Design review of a minibinder against undecaprenyl-phosphate 4-deoxy-4-formamido-L-arabinose transferase

The binder covers a largely hydrophobic surface made of a beta strand and the helices on either side of it. The target is undecaprenyl-phosphate 4-deoxy-4-formamido-L-arabinose transferase from Eubacteriales, possibly a single domain of it, and the binder has 91 residues. All structures and effects described here are computed predictions, not measurements.

Target sequence: MNITDVAIIIPCYNPDEKFINFLNDLTEAGYENIIVINDGSKKDTRHFFDEAVRKYKCDLVFHSINLGQGRAYKTGFNYYLSDACGGGV

Starting binder: QFEFVDNVDEALFIISEELIRILIKASGGSPKDLPPPIAFPKKSTKGLSKKQKRKARRYFIRNIKNTNKYLKKKGYPPLDYSDSDLDIDDQ

Computed backbone of the complex, before any changes:
């Protein structure tokens, strides 16, 4: 398996520009299947998630409230196992 | 856990030093601002049965715990989770 041939799960709560920098660096390194978990972030961060989807082609899953990193990882892994992610690839 | 994985195709290619280096660079040297990503083989989930998914969730829980051993060894903050977050049988 190619090392970049993976699905990447990124928990995200109230991101700033560092989140976008991370997505840019991942895509520059060849990672293509990125699942972002918006863990109940504030509305004023919405544009970061919009950019993640539109520019970096991330899958986006969200929690209506902040549930913490552990739940975000679990949510992301369940999405990774679902036909929505696996079926789309 | 990349050091534990001579067969990446089994459960989980969880955290690699490459992903951590990218994280640290993007975070300006402070990974607490960006939680560590986790990675899984792209094609391992296609067509999995319910039983296979349950087994995969068990691997996920084990690998999260192993990830904290790795993060502690490297001096990074551990993943923030609770026991209830790791309850495979809880829907």
């Amino acid at each position: 398996m190619n090392i970049t041939d993976v699905a990447i799960i990124i928990p995200c709560y109230n991101p700033d520009e560092k989140f976008i920098n991370f997505l840019n660096d991942l895509t520059e390194a060849g990672y293509e299947n990125i699942i972002v978990i918006n863990d109940g972030s504030k509305k004023d961060t919405r544009h970061f998630f919009d950019e993640a989807v539109r520019k970096y082609k991330c899958d986006l899953v969200f929690h209506s409230i902040n549930l913490g990193q552990g739940r975000a990882y679990k949510t992301g892994f369940n999405y990774y196992l679902s036909d929505a992610c696996g079926g789309g690839v | 856990q990349f050091e534990f994985v001579d067969n990446v195709d089994e459960a989980l290619f969880i955290i690699s030093e490459e992903l951590i280096r990218i994280l640290i660079k993007a975070s300006g040297g402070s990974p607490k601002d960006l939680p560590p990503p986790i990675a899984f083989p792209k094609k391992s989930t296609k067509g999995l049965s319910k039983k296979q998914k349950r087994k995969a969730r068990r691997y996920f829980i084990r690998n999260i715990k192993n990830t904290n051993k790795y993060l502690k060894k490297k001096g990074y903050p551990p993943l923030d989770y609770s026991d209830s977050d790791l309850d495979i049988d809880d829907q």

In the starting model, binder I38 and F40 form backbone hydrogen bonds with target I9 and A7, pairing the two strands. The binder's first helix covers target F22, L26 and Y31, while its second lies against target Y73, F77 and L81. A loop near the binder's C-terminus reaches target Q69, G70, R71 and K74. Each candidate is made from, and compared with, the best design so far, called the reference.

The first candidate carries P35I and comes out ahead in the prediction. Proline, in the loop before the binder's strand, touches target P11 and Q69. Isoleucine keeps both and also reaches target Y73, so the gain plausibly comes from more hydrophobic contact, although contacts elsewhere shift too. P35I is carried forward in the new reference.

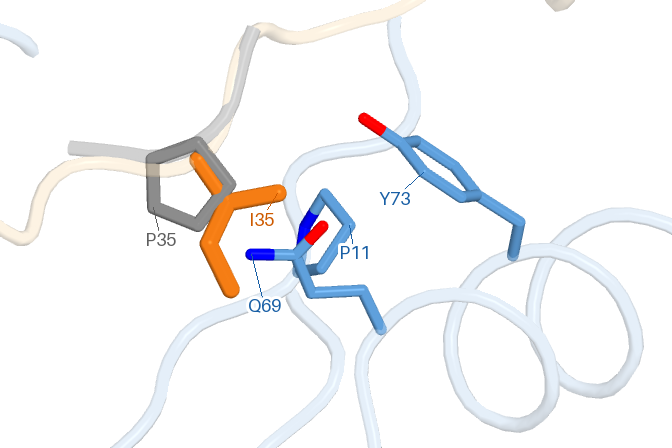
P35I beside target P11, Q69 and Y73, with the old side chain in gray, the new one in orange and target residues in blue. In every panel, a dashed line is a polar contact in that particular model; the text follows the consensus of the predictions, so the two can differ.

With I38G and K42N together, predicted binding is far weaker. Binder I38 pairs with target I9 and rests its side chain on I9 and Y73, while binder K42, just past the strand, makes a backbone hydrogen bond with target D5. The candidate cannot be placed on the target with confidence. Glycine removes a hydrophobic side chain and loosens a strand, which makes it a likely cause, but the changes are not separated.

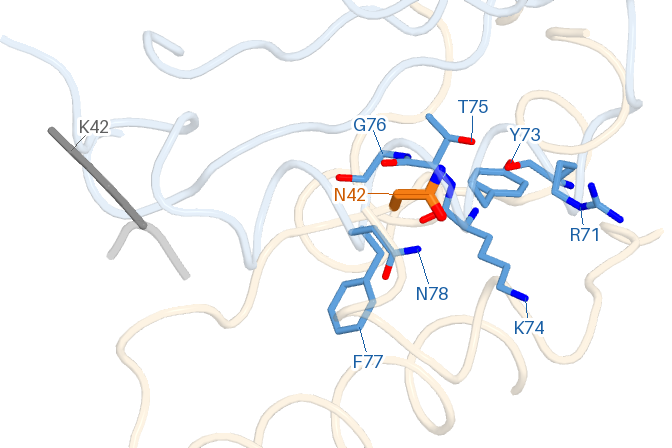
K42N, with the candidate laid onto the earlier design's pose and target residues including Y73, K74 and F77 drawn.

A39E is predicted to destabilize the complex greatly. Alanine, in the binder's strand, only grazes target A7, and glutamate lies loosely among target V6, A7, I8 and Y31. The binder's first helix also loses contacts with target M1 and Y31. A larger, charged side chain probably fits badly in this mostly nonpolar space.

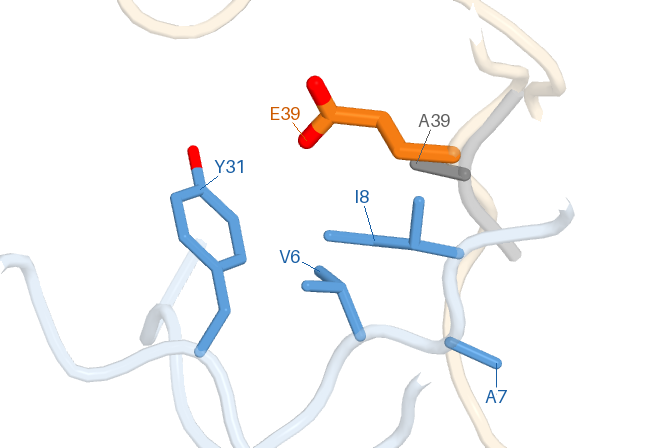
A39E with target V6, A7, I8 and Y31.

F60I, in the second helix, gives a poorer predicted binder. Phenylalanine spans target Y73 and F77, whereas isoleucine reaches only F77, and binder R57 loses its contact with that residue. Hydrophobicity alone seems insufficient here, since the shorter, branched side chain cannot bridge the two target rings.

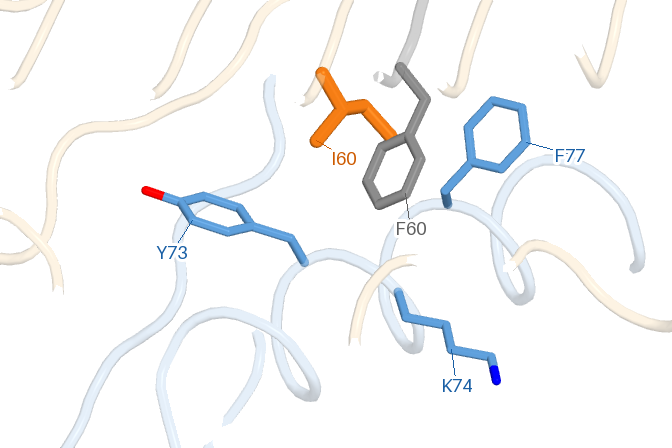
F60I with target Y73, K74 and F77.

The candidate combining A26F, I35T, P41V and F60Y comes out far behind in the prediction. In the reference, binder A26 sits against target N21 and F22, I35 against target P11, Q69 and Y73, and F60 against target Y73 and F77. The backbone of binder P41 hydrogen-bonds to target Y80. No reliable arrangement emerges for the candidate. Crowding at position 26 or lost hydrophobic contact at 35 could be responsible, but no single change can be blamed.

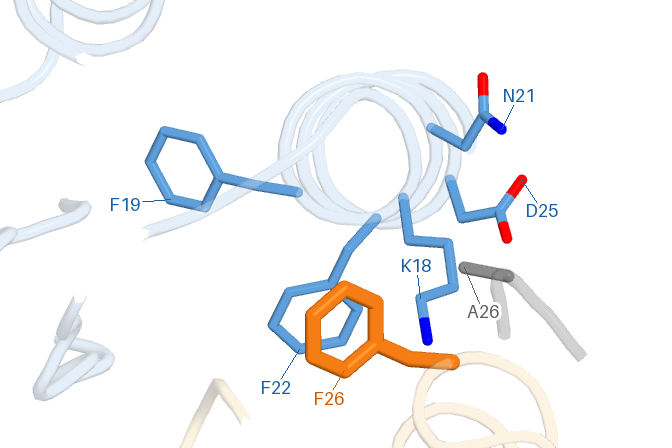
A26F with target K18, F19, N21, F22 and D25.

P36R, G47L, S84V and I88P, all in loops, are together expected to hurt badly. Binder R36 keeps the backbone hydrogen bond to target Y73, and L47 finds a new contact with target D83. However, binder V84 trades a hydrogen bond to target K74 for contact with G70 and Y73, and position 88 lets go of target K74 and F77. Binder I35 also leaves target P11 and Q69, suggesting that the new contacts come at the cost of displaced loops.

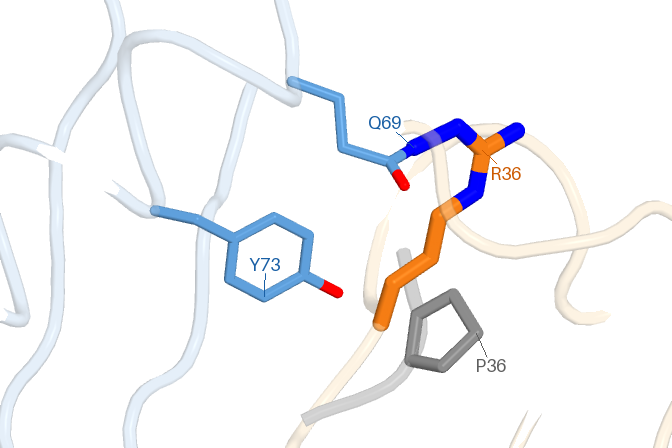
P36R with target Q69 and Y73.

Pairing A26Q with S84Y yields a much poorer predicted binder. Both replace small residues close to the target: binder A26 lies against target N21 and F22, and binder S84 has a backbone hydrogen bond to target K74. The larger side chains may not fit, but the modelled placement is too uncertain to show where the trouble lies.

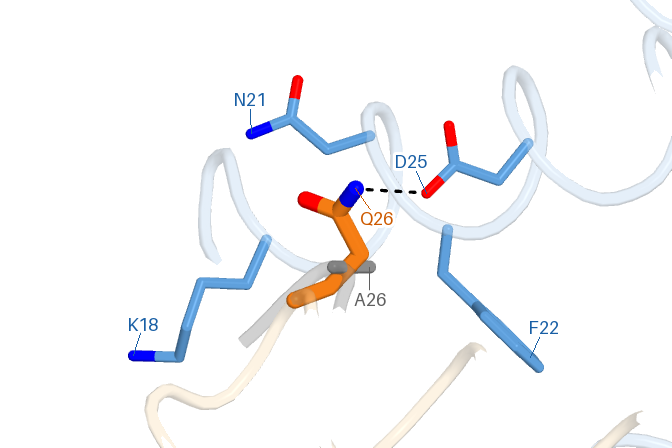
A26Q with target K18, N21, F22 and D25.

E18D makes predicted binding much weaker. Glutamate in the first helix hydrogen-bonds to target Y31, while the shorter aspartate has no consistent partner. Binder V8 and L12 also lose target M1, and binder I15 loses target Y31. Aspartate is a poor helix former, so the cost may reflect an unsettled helix more than the missing hydrogen bond.

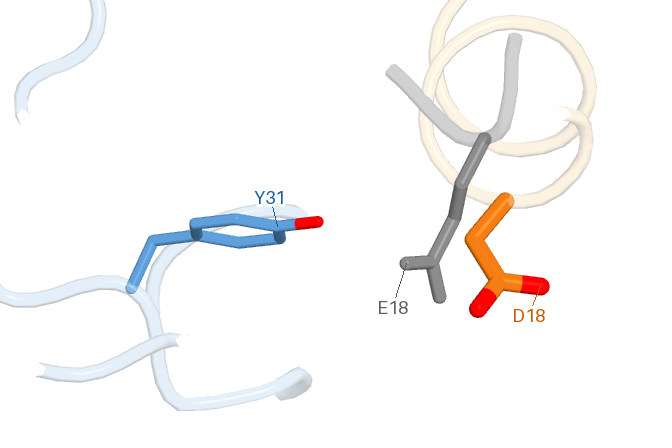
E18D with target Y31.

K43L leaves predicted binding about the same. Lysine, in the loop after the strand, leans on target Y80 and hydrogen-bonds to the backbone of Y80 and S82. Leucine has only a backbone hydrogen bond to Y80, while contacts appear elsewhere, including binder F40 with target A7. The lysine's interactions seem dispensable or offset, and the reference keeps K43.

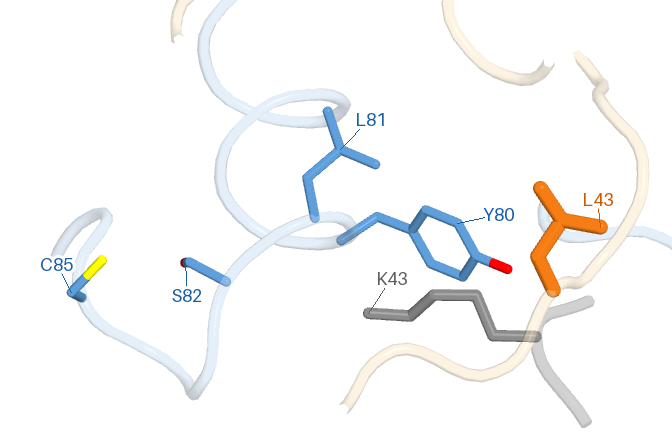
K43L with target Y80, L81, S82 and C85.

L19W with D80S is predicted to destabilize the complex severely. Binder L19, in the first helix, nestles against target I8 and Y31, but tryptophan leaves both for target L26. Serine at binder position 80 preserves the backbone hydrogen bonds to target Q69 and G70. The bulky ring is therefore the likelier cause, though it is not tested alone.

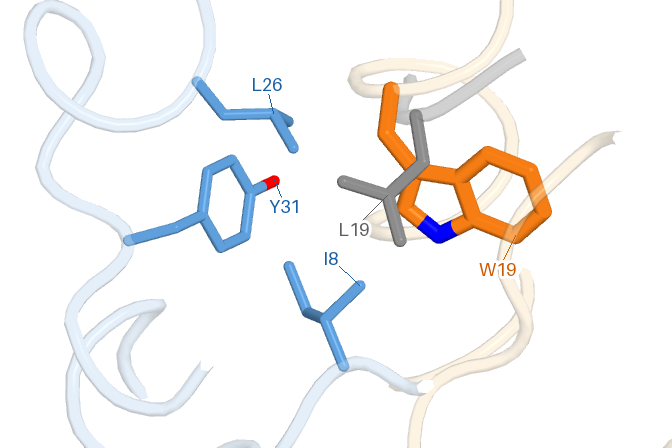
L19W with target I8, L26 and Y31.

The next candidate, L23P with A26S, falls far behind in the prediction. Both original residues touch target F22, and neither replacement holds a lasting contact. Binder I22 also loses target L26. Proline probably disrupts the first helix where it covers this hydrophobic patch, and the more polar serine may add to the cost.

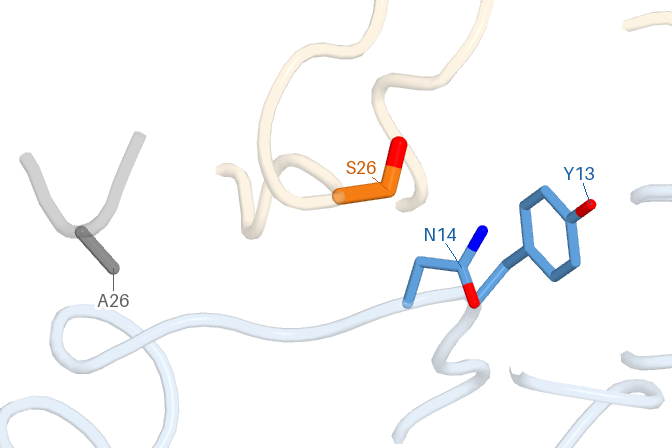
A26S, with the old binder laid onto the new pose and target Y13 and N14 drawn.

L19Y alone is expected to hurt greatly. Where leucine fits against target I8 and Y31, tyrosine leaves the binder without a dependable modelled position. Taken with the tryptophan candidate, this suggests that the site has room for an aliphatic side chain but not a large aromatic one.

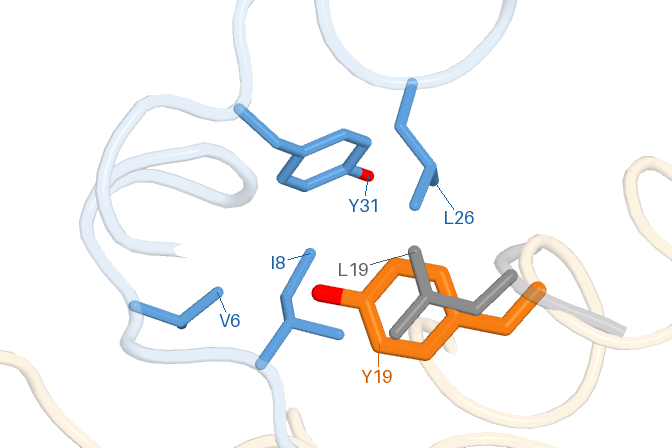
L19Y with target V6, I8, L26 and Y31.

For E18I, I22Q, K42H and D85E together, predicted binding is far weaker. Binder I18 merely brushes target Y31, and Q22 keeps target F22 but loses D25 and L26. Binder H42 retains the backbone bond to target D5 while its side chain moves to target Y80, and E85 lacks the aspartate's salt bridge to target R71. A polar residue on the hydrophobic patch and the lost charge pair are both plausible causes, with their shares unknown.

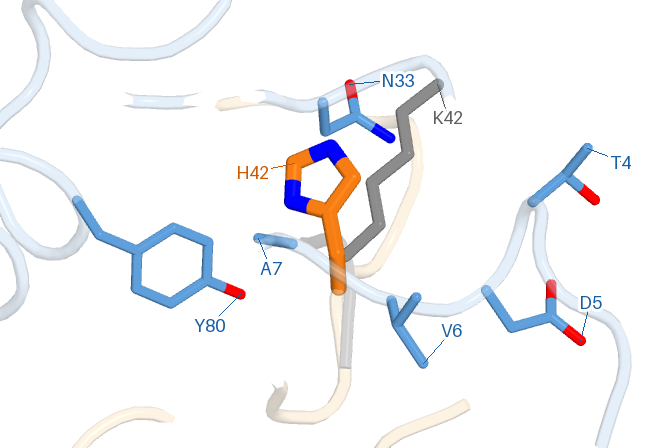
K42H with target residues including D5, V6, N33 and Y80.

I88L comes out about level in the prediction. Either side chain, near the binder's C-terminus, lies against target K74 and F77, so this spot appears to accept more than one aliphatic shape. The change is not carried forward.

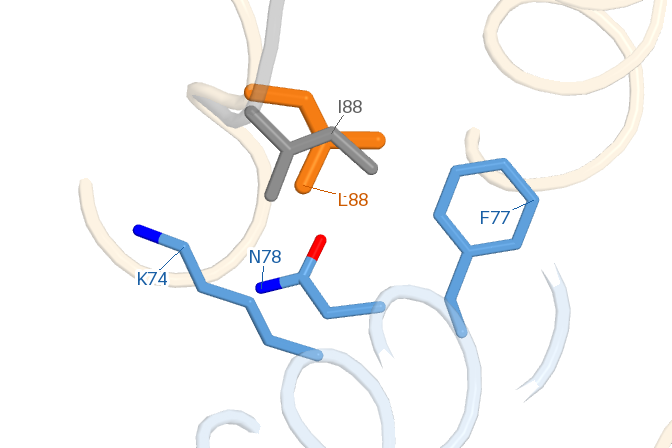
I88L with target K74, F77 and N78.

N63I with D80N is predicted to stabilize the complex. Position 63, in the second helix, has no persistent target contact before or after, and position 80 keeps its backbone hydrogen bonds to target Q69 and G70. The contacts do not explain the gain, and neither change can be credited alone. Both join P35I in the reference.

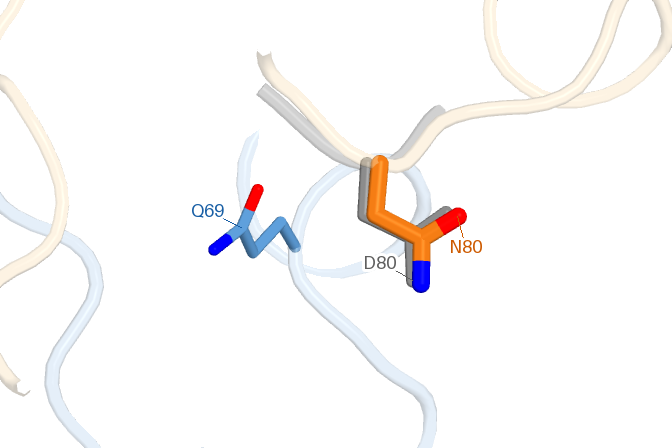
D80N with target Q69.

Combining E18I, P31L, T45K and I88V produces a better predicted binder. Position 18 gives up its hydrogen bond to target Y31 for a light touch, and loop positions 31 and 45 remain without regular partners. Binder V88 meets target K74 and F77, where isoleucine in this reference meets only F77. Elsewhere, binder I15 shifts from target M1 to I3, binder A39 gains target V6, and binder K42 exchanges its backbone bond with target D5 for a salt bridge. The gain cannot be assigned to one change, but the hydrogen bond at position 18 is evidently not essential. All four changes are kept.

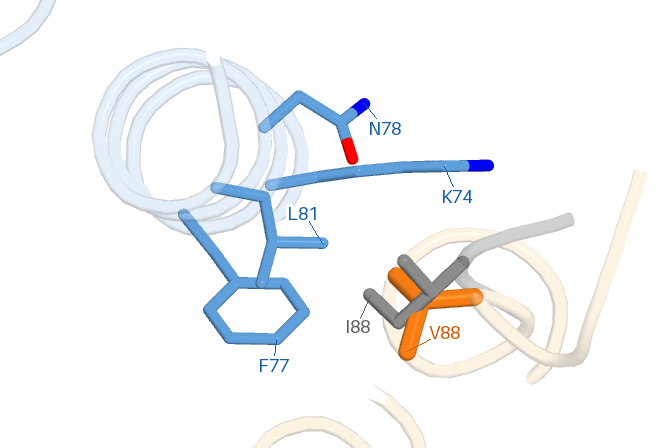
I88V with target K74, F77, N78 and L81.

This candidate is the best overall, carrying E18I, P31L, P35I, T45K, N63I, D80N and I88V. Its predicted binding is far stronger than that of the starting design, and its interface is modelled with confidence.

Final binder: QFEFVDNVDEALFIISEILIRILIKASGGSLKDLIPPIAFPKKSKKGLSKKQKRKARRYFIRIIKNTNKYLKKKGYPPLNYSDSDLDVDDQ

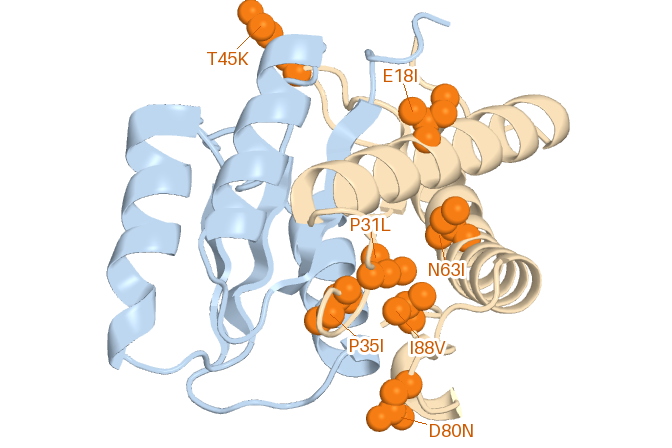
The whole final complex, with the target in pale blue, the binder in pale orange and side chains that differ from the start as orange spheres.

The predictions favor a binder that pairs with the target's strand and covers the hydrophobic surface on both sides. At the center, that means hydrophobic I38 and F40 along target I9 and A7, with a small, uncharged residue at 39. Isoleucine at binder position 35, reaching target P11, Q69 and Y73, is the only gain traced to a single change. On the first helix, the favored pattern is leucine at 19 against target I8 and Y31, with aliphatic residues at 22 and 23 and a small alanine at 26 around target F22. On the other side, it is phenylalanine at 60 across target Y73 and F77, backbone hydrogen bonds from position 80, and isoleucine, leucine or valine at 88. The best design also keeps binder D85 paired with target R71.

The predictions argue most directly against glutamate at binder position 39, aspartate at 18, a large ring at 19 and isoleucine at 60. Glycine in the strand, proline in the first helix, a polar residue at 22 and bulk at 26 also look worth avoiding, though that evidence comes only from combined changes.